The target was a protein-tyrosine-phosphatase from Pseudomonadota: MESILFVCLGNICRSPTARVVFDHRLQQAGLELLTDSAGTTGYHVGAPPDARAVQAARSRGLDLSGERARQVAVEDFTRFEQIYVMDRSNLRVLQDMRPAHATARVDLLMSLVPDYGLEEVPDPYYGADDGFRQVLDMLETAADRLVESLVARPQP

The starting design was an 83-residue minibinder: LDFARARELLAYADRGIAKIAKQGDPALLAFVQADAKMYRRVYREFLAGYDAGAGGSSLFKILFEIPLRELRKFARVIKRNIR

A model of the two together, with the target as the first chain:
Amino acid sequence: MESILFVCLGNICRSPTARVVFDHRLQQAGLELLTDSAGTTGYHVGAPPDARAVQAARSRGLDLSGERARQVAVEDFTRFEQIYVMDRSNLRVLQDMRPAHATARVDLLMSLVPDYGLEEVPDPYYGADDGFRQVLDMLETAADRLVESLVARPQP
Amino acid sequence: LDFARARELLAYADRGIAKIAKQGDPALLAFVQADAKMYRRVYREFLAGYDAGAGGSSLFKILFEIPLRELRKFARVIKRNIR
């Protein structure tokens, strides 16, 4: 696995946080993977992450301030080997958008942690402020599980 | 495609924002004004695409259902915050 795209609705809360969390954990493990994030919609194209997400990540030593929102493009389905979506609504959009020549796998992010008890990363945008900490906890757990699986595999 | 429902929700949001503006909470007002502006832009973009002939595709319909669902959530946020 050499490239991962993280996808949510607006690309200002869940997916930019996922990119930074996973990139940090992969780099700490000495793994060189291309990471990026995008949204299923163009609502916030060009916008920085939500200030609440930035603040929650900062409390864990993570810097989201360089992230900018973009929309998923058809080219993403061949540019990335793995696409992780946050919820089933995201999954449905990508399945319907998927071109015939696509090579990317598209999975729910929480499929990395099937024993977590939640299949979807909830959208914190209209929720209570502790939703941003919940999202971070889920994303950090999933990132640790991915790193565990990658370092456990024999590589040619 | 339910553009009429989207227009109703946008009008409801406008009326609710006018009430919120009188409550003396500038952070809340800025938040709801910014989201209302975003939903109006999204609505206009979908209407323009529909008028240009994209409205028959299943992807277009799925992509329109998402902002309509999010706009309903936004309307509930507006209602919850009117004193």

The binder's second and third helices lay across the target's loop residues Leu9, Tyr43, Tyr125 and Tyr126 and a helical stretch from Ser89 to Met97. All structures and binding outcomes here came from computation, and none was measured. Each mutant was built on the best binder so far, called the parent.

## Mutant 1

Introducing Ile66→Leu, Glu70→Asp and Phe74→Tyr gave a large decline in predicted binding. In the parent, Ile66 and Glu70 rested on the target's Leu9, and Phe74 on its Tyr126. The mutant could not be placed reliably, so these modest chemical changes could not be judged separately.

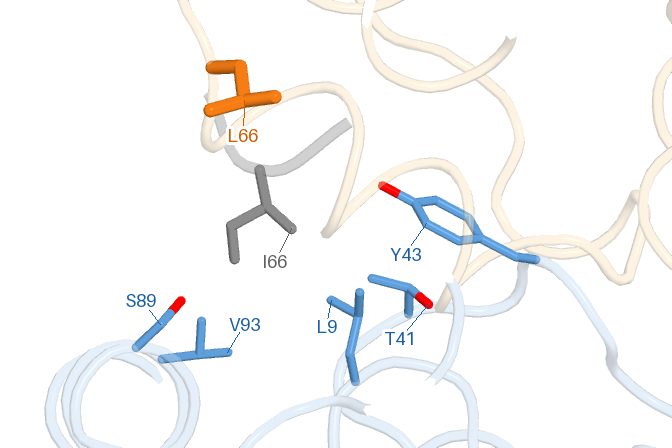
Ile66→Leu overlaid on the parent's pose near target Leu9 and Tyr43, with the old side chain gray, the new one orange and target residues blue. Dashes in these pictures mark polar contacts in a single prediction; the text counts only contacts that most of the models share.

## Mutant 2

Met38→Phe, Ile62→Leu and Lys73→Tyr greatly weakened predicted binding. The original side chains met the target at Tyr43, at Arg92 and Asp96, and at Tyr126, respectively. Rigid rings may have fitted poorly where flexible methionine and lysine had been, but no dependable pose emerged to show it.

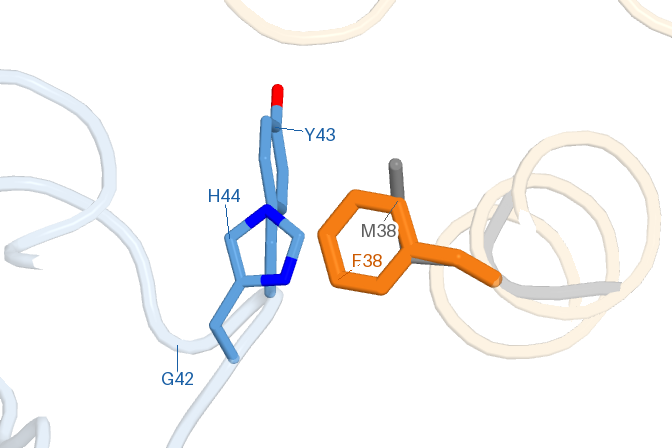
Met38→Phe overlaid on the parent's pose beside target Tyr43 and His44.

## Mutant 3

The Asp35→Thr, Arg69→Asn mutant was predicted to bind far more weakly than the parent. Asp35 had hydrogen-bonded to the target's Tyr125 and Tyr126, and Arg69 to its Ser89. The mutant's position was uncertain, though threonine plausibly could not match a carboxylate's ability to accept bonds from two tyrosines.

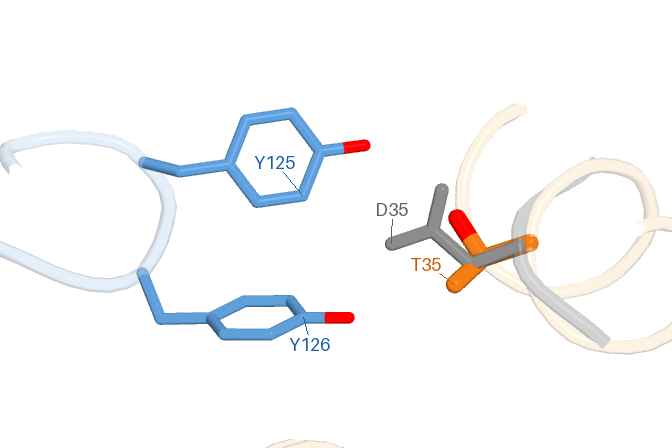
Asp35→Thr overlaid on the parent's pose beside target Tyr125 and Tyr126.

## Mutant 4

Once Arg41→Asn, Glu65→Gln and Phe74→Trp were introduced, the design became a much weaker binder in the prediction. Arg41 had hydrogen-bonded to the backbone of the target's Tyr43, Glu65 had grazed its Arg92, and Phe74 had leaned on its Tyr126. Asparagine may have been too short and tryptophan too bulky, but the modelled complex was too uncertain to tell.

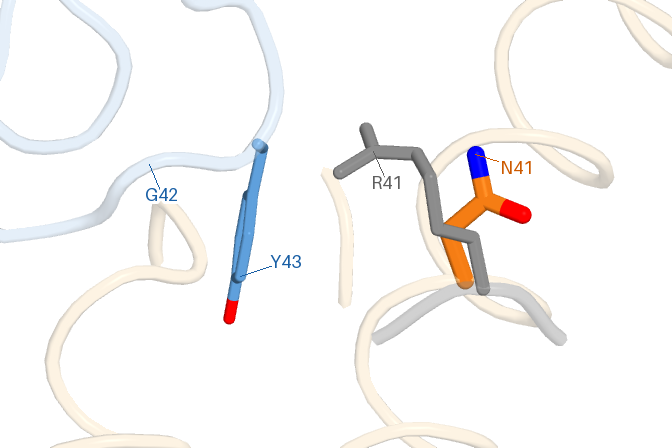
Arg41→Asn overlaid on the parent's pose near target Gly42 and Tyr43.

## Mutant 5

Between the parent and the Ala27→Glu, Phe46→His, Val77→His mutant, the better predicted binder was the mutant, which became the parent. Positions 27 and 46 made no lasting contact before or after. Like valine, His77 sat against the target's Tyr126, perhaps helped by its flat ring, while the binder's Leu59 lost touch with target Met97. The contacts did not clearly explain the gain.

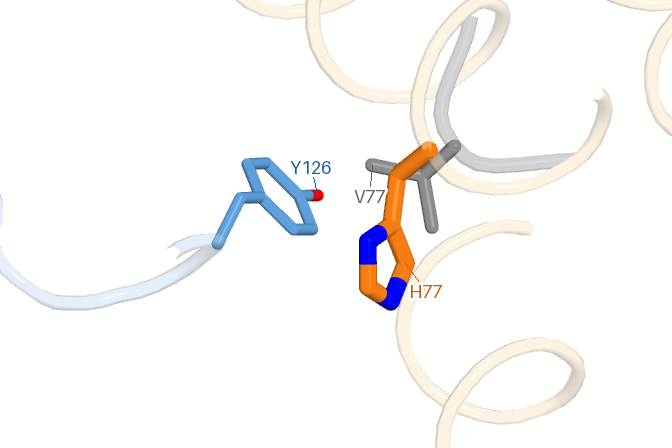
Val77→His beside target Tyr126.

## Mutant 6

With Lys73→Pro and His77→Gln on the binder, predicted binding fell far below the parent's. Both original residues had lain against the target's Tyr126, and the mutant had no convincing pose. Proline lacks a backbone amide hydrogen and may have disrupted the third helix, although glutamine could also have contributed.

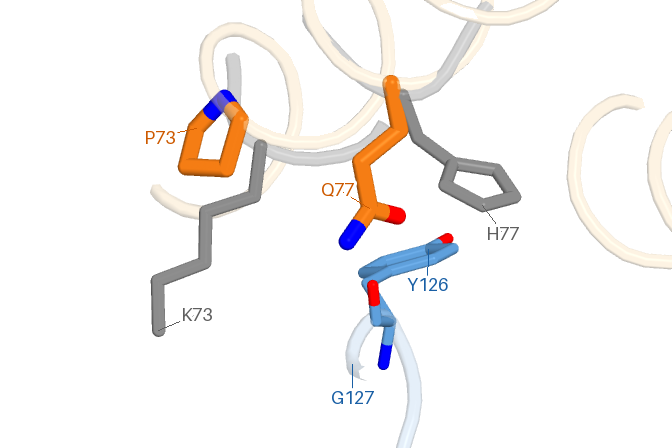
Lys73→Pro and His77→Gln overlaid on the parent's pose near target Tyr126 and Gly127.

## Mutant 7

Introducing Ile62→Tyr and Pro67→Trp brought a large improvement in predicted binding, and both were carried forward. Ile62 had touched the target's Arg92 and Asp96, whereas tyrosine covered Arg92 and Val93 and hydrogen-bonded to Ser89. Trp67 kept proline's contact with target Tyr43, and the binder's Leu59 gained one with Asp96. Broader packing and removal of a proline from the helix were both plausible causes.

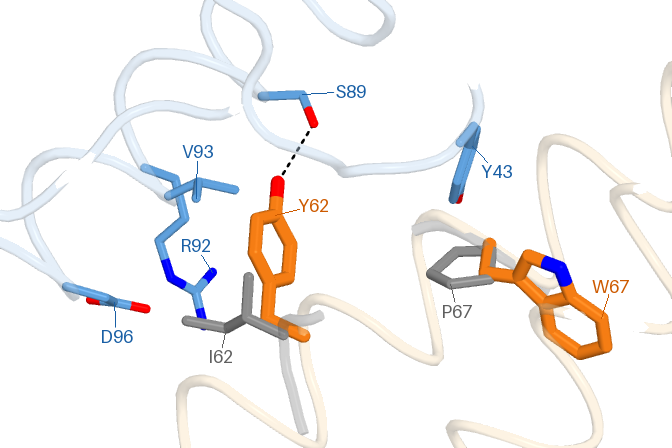
Ile62→Tyr and Pro67→Trp with target Tyr43, Ser89, Arg92, Val93 and Asp96.

## Mutant 8

Phe31→Gln, Lys73→Gln and Arg80→Gln weakened predicted binding. Phe31 had packed against the target's Tyr125 and Tyr126, but glutamine only brushed Arg52 and Tyr125. Position 73 kept just a faint contact with Tyr126, and position 80 lost the faint one it had. Thinner coverage of the tyrosine pair probably mattered.

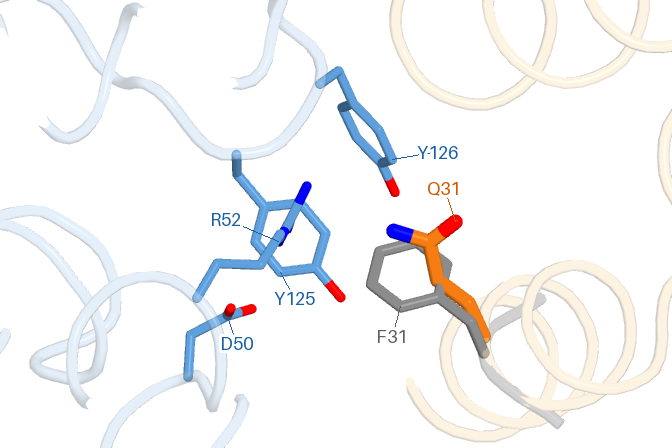
Phe31→Gln near target Arg52, Tyr125 and Tyr126.

## Mutant 9

The Tyr62→His, Lys73→Arg, His77→Tyr mutant was about level with the parent in predicted binding and was not kept. His62 still covered the target's Arg92 and Val93 but hydrogen-bonded to Asp96 instead of Ser89. Positions 73 and 77 stayed against target Tyr126, and Arg73 added a salt bridge to Asp123. These changes may have been individually small or may have cancelled out.

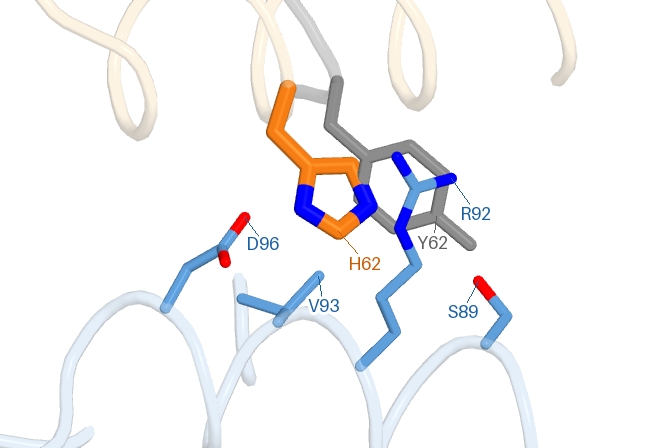
Tyr62→His near target Ser89, Arg92, Val93 and Asp96.

## Mutant 10

Once Arg41→Val, Leu63→Phe and Arg69→Tyr were in place, modelled binding became far weaker. All three positions disengaged from the target, losing the bond to the Tyr43 backbone, packing on Val93 and a light touch on Ser89, respectively. The binder's Tyr62 moved its hydrogen bond from Ser89 to Arg92, and Leu59 left Asp96. A new salt bridge from Lys73 to target Asp123 evidently did not compensate.

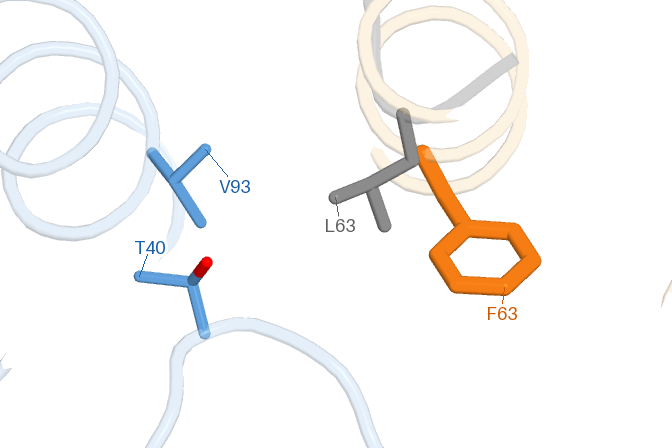
Leu63→Phe near target Thr40 and Val93.

## Mutant 11

Of the parent and the Phe31→Met, Arg41→Ile mutant, the better predicted binder was the parent. Methionine preserved packing against the target's Tyr125 and Tyr126, but isoleucine's hydrocarbon side chain could not replace arginine's bond to the Tyr43 backbone. That made position 41 the likelier cause, though the binder's Tyr62 also lost its bond to Ser89.

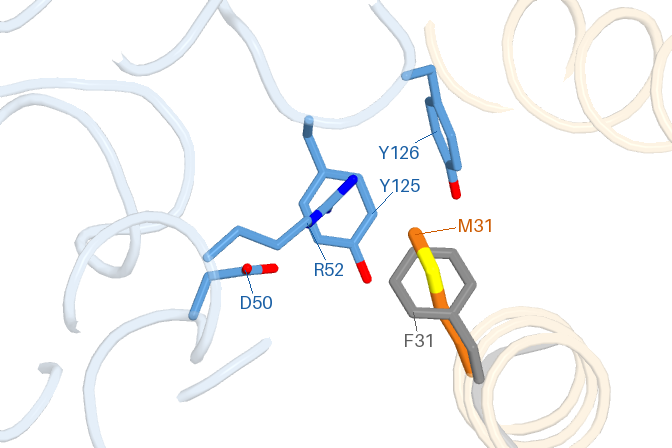
Phe31→Met beside target Tyr125 and Tyr126.

## Mutant 12

With Leu1→Met, Trp67→Tyr and His77→Tyr on the binder, predicted binding rose, making this the new parent. Position 1 stayed off the interface. Tyr67 only skimmed the target's Tyr43, where tryptophan had packed, but the binder's Glu70 now reached that ring. Tyr77 retained the contact with target Tyr126. Its larger ring may have helped, yet the same mutation had appeared in mutant 9 without a net gain.

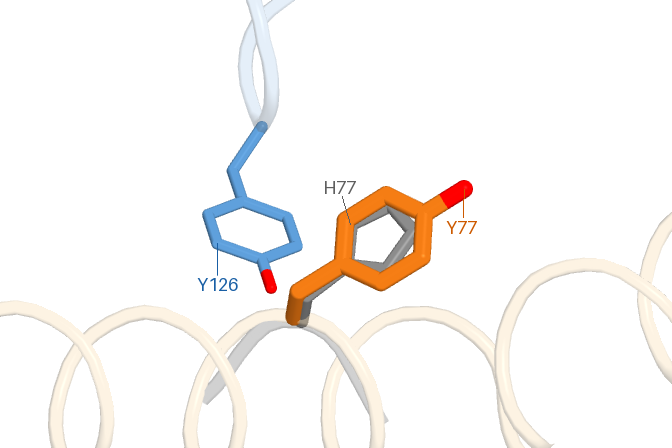
His77→Tyr beside target Tyr126.

## Mutant 13

Introducing Asp35→Gln, Leu59→Met and Glu70→Asp caused a steep decline in predicted binding. Gln35 kept the bonds to the target's Tyr125 and Tyr126, and Met59 stayed on Asp96 and Met97. Asp70 retained Leu9 and Tyr43, added a hydrogen bond to Tyr43, and no longer sat close to the like-charged Asp123. The binder's Tyr62 lost its bond to Ser89, but the contacts hardly explained so large a drop.

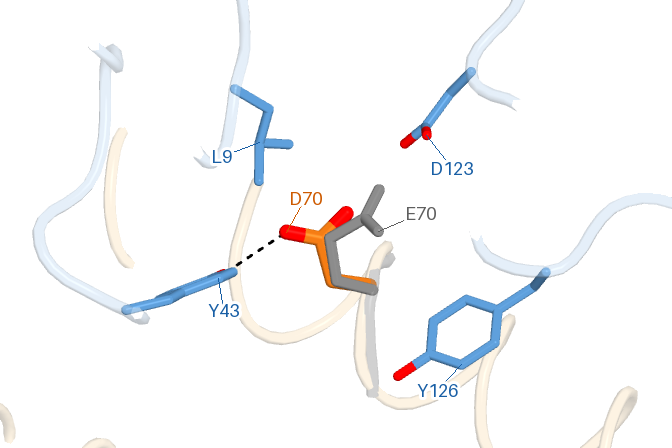
Glu70→Asp near target Leu9, Tyr43 and Asp123.

## Mutant 14

Tyr39→Ser, Arg41→Leu and Arg80→Met weakened binding in the model. Each removed a hydrogen bond to the target: Tyr39's to Tyr126, Arg41's to the Tyr43 backbone, and Arg80's to the Tyr126 backbone. The binder's Glu70 also slipped off Tyr43. Serine presumably lacked the reach, while leucine and methionine had no side-chain donor.

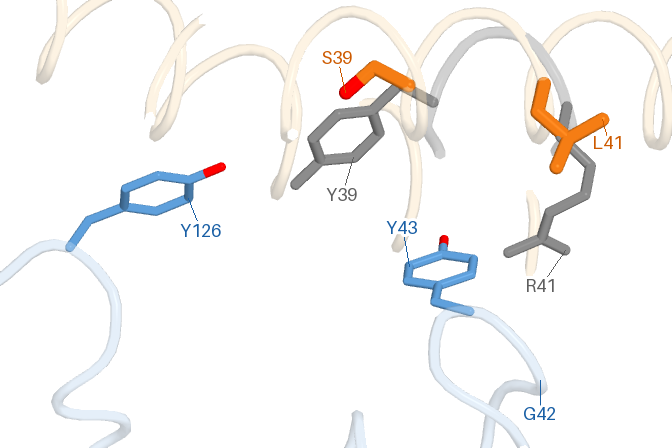
Tyr39→Ser and Arg41→Leu near target Tyr43 and Tyr126.

## Mutant 15

The Tyr62→Ile, Arg69→Glu, Tyr77→Phe mutant differed little from the parent in predicted binding and was not kept. Both hydrogen bonds to the target's Ser89 disappeared, with Ile62 returning to Arg92 and Asp96. The binder's Ser58 and the Leu59 backbone formed possibly compensating bonds to Asp96, although Leu59 stopped packing there. Phe77 stayed on target Tyr126, suggesting that the hydroxyl was dispensable.

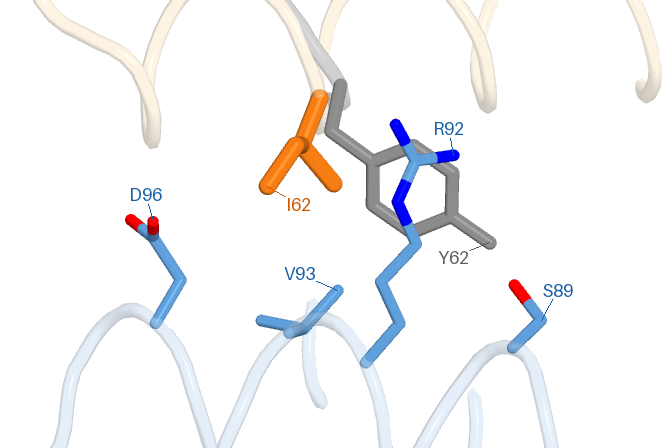
Tyr62→Ile near target Ser89, Arg92 and Asp96.

## Mutant 16

Once Phe31→Val, Val42→Arg and Ser58→Asn were introduced, the design became a far weaker predicted binder. Val31 lost the target's Tyr125 and Tyr126, probably for lack of reach. Arg42 still met target Tyr43 but may have crowded the neighbouring Arg41, whose bond to that residue's backbone vanished. Position 58 remained marginal, grazing Asp96 but no longer Arg92.

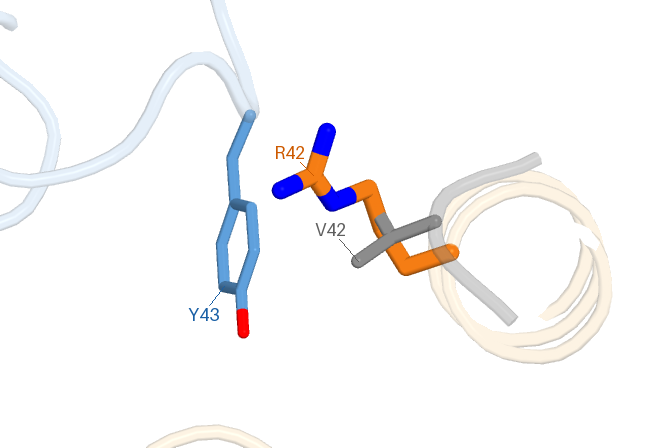
Val42→Arg beside target Tyr43.

## What the target wanted

The best design was mutant 12, predicted to bind far better than the start, with a confidently modelled interface. It carried Leu1→Met, Ala27→Glu, Phe46→His, Ile62→Tyr, Pro67→Tyr and Val77→Tyr.

Its sequence was: MDFARARELLAYADRGIAKIAKQGDPELLAFVQADAKMYRRVYREHLAGYDAGAGGSSLFKYLFEIYLRELRKFARYIKRNIR

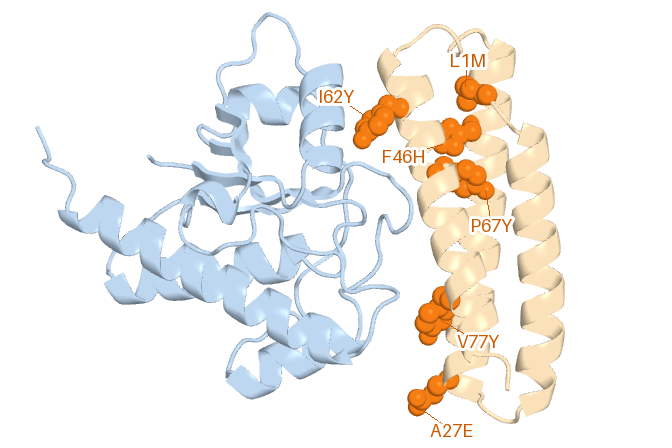
The final complex, with the target pale blue, the binder pale orange and side chains that differ from the start as orange spheres.

No mutation was tested alone, so these preferences are inferences. Around the target's Tyr125 and Tyr126, the predictions favored broad packing from the binder's Phe31, Phe74, a ring at 77 and a long basic residue at 73, with hydrogen bonds from Asp35, Tyr39 and Arg80. At the target's Tyr43 and Leu9, they favored Met38, Val42, Glu70, an aromatic in place of proline at 67, and Arg41 reaching the Tyr43 backbone. Along the target's helical stretch, they favored nonpolar Leu59 and Leu63 but tolerated tyrosine, histidine or isoleucine at 62, and the bonds to Ser89 appeared replaceable.

The predictions argued against proline in the third helix and against small or polar residues at 31. Every mutant that replaced Phe31, Asp35, Arg41, Glu70 or Phe74 was predicted to bind worse, even when the substitution looked conservative.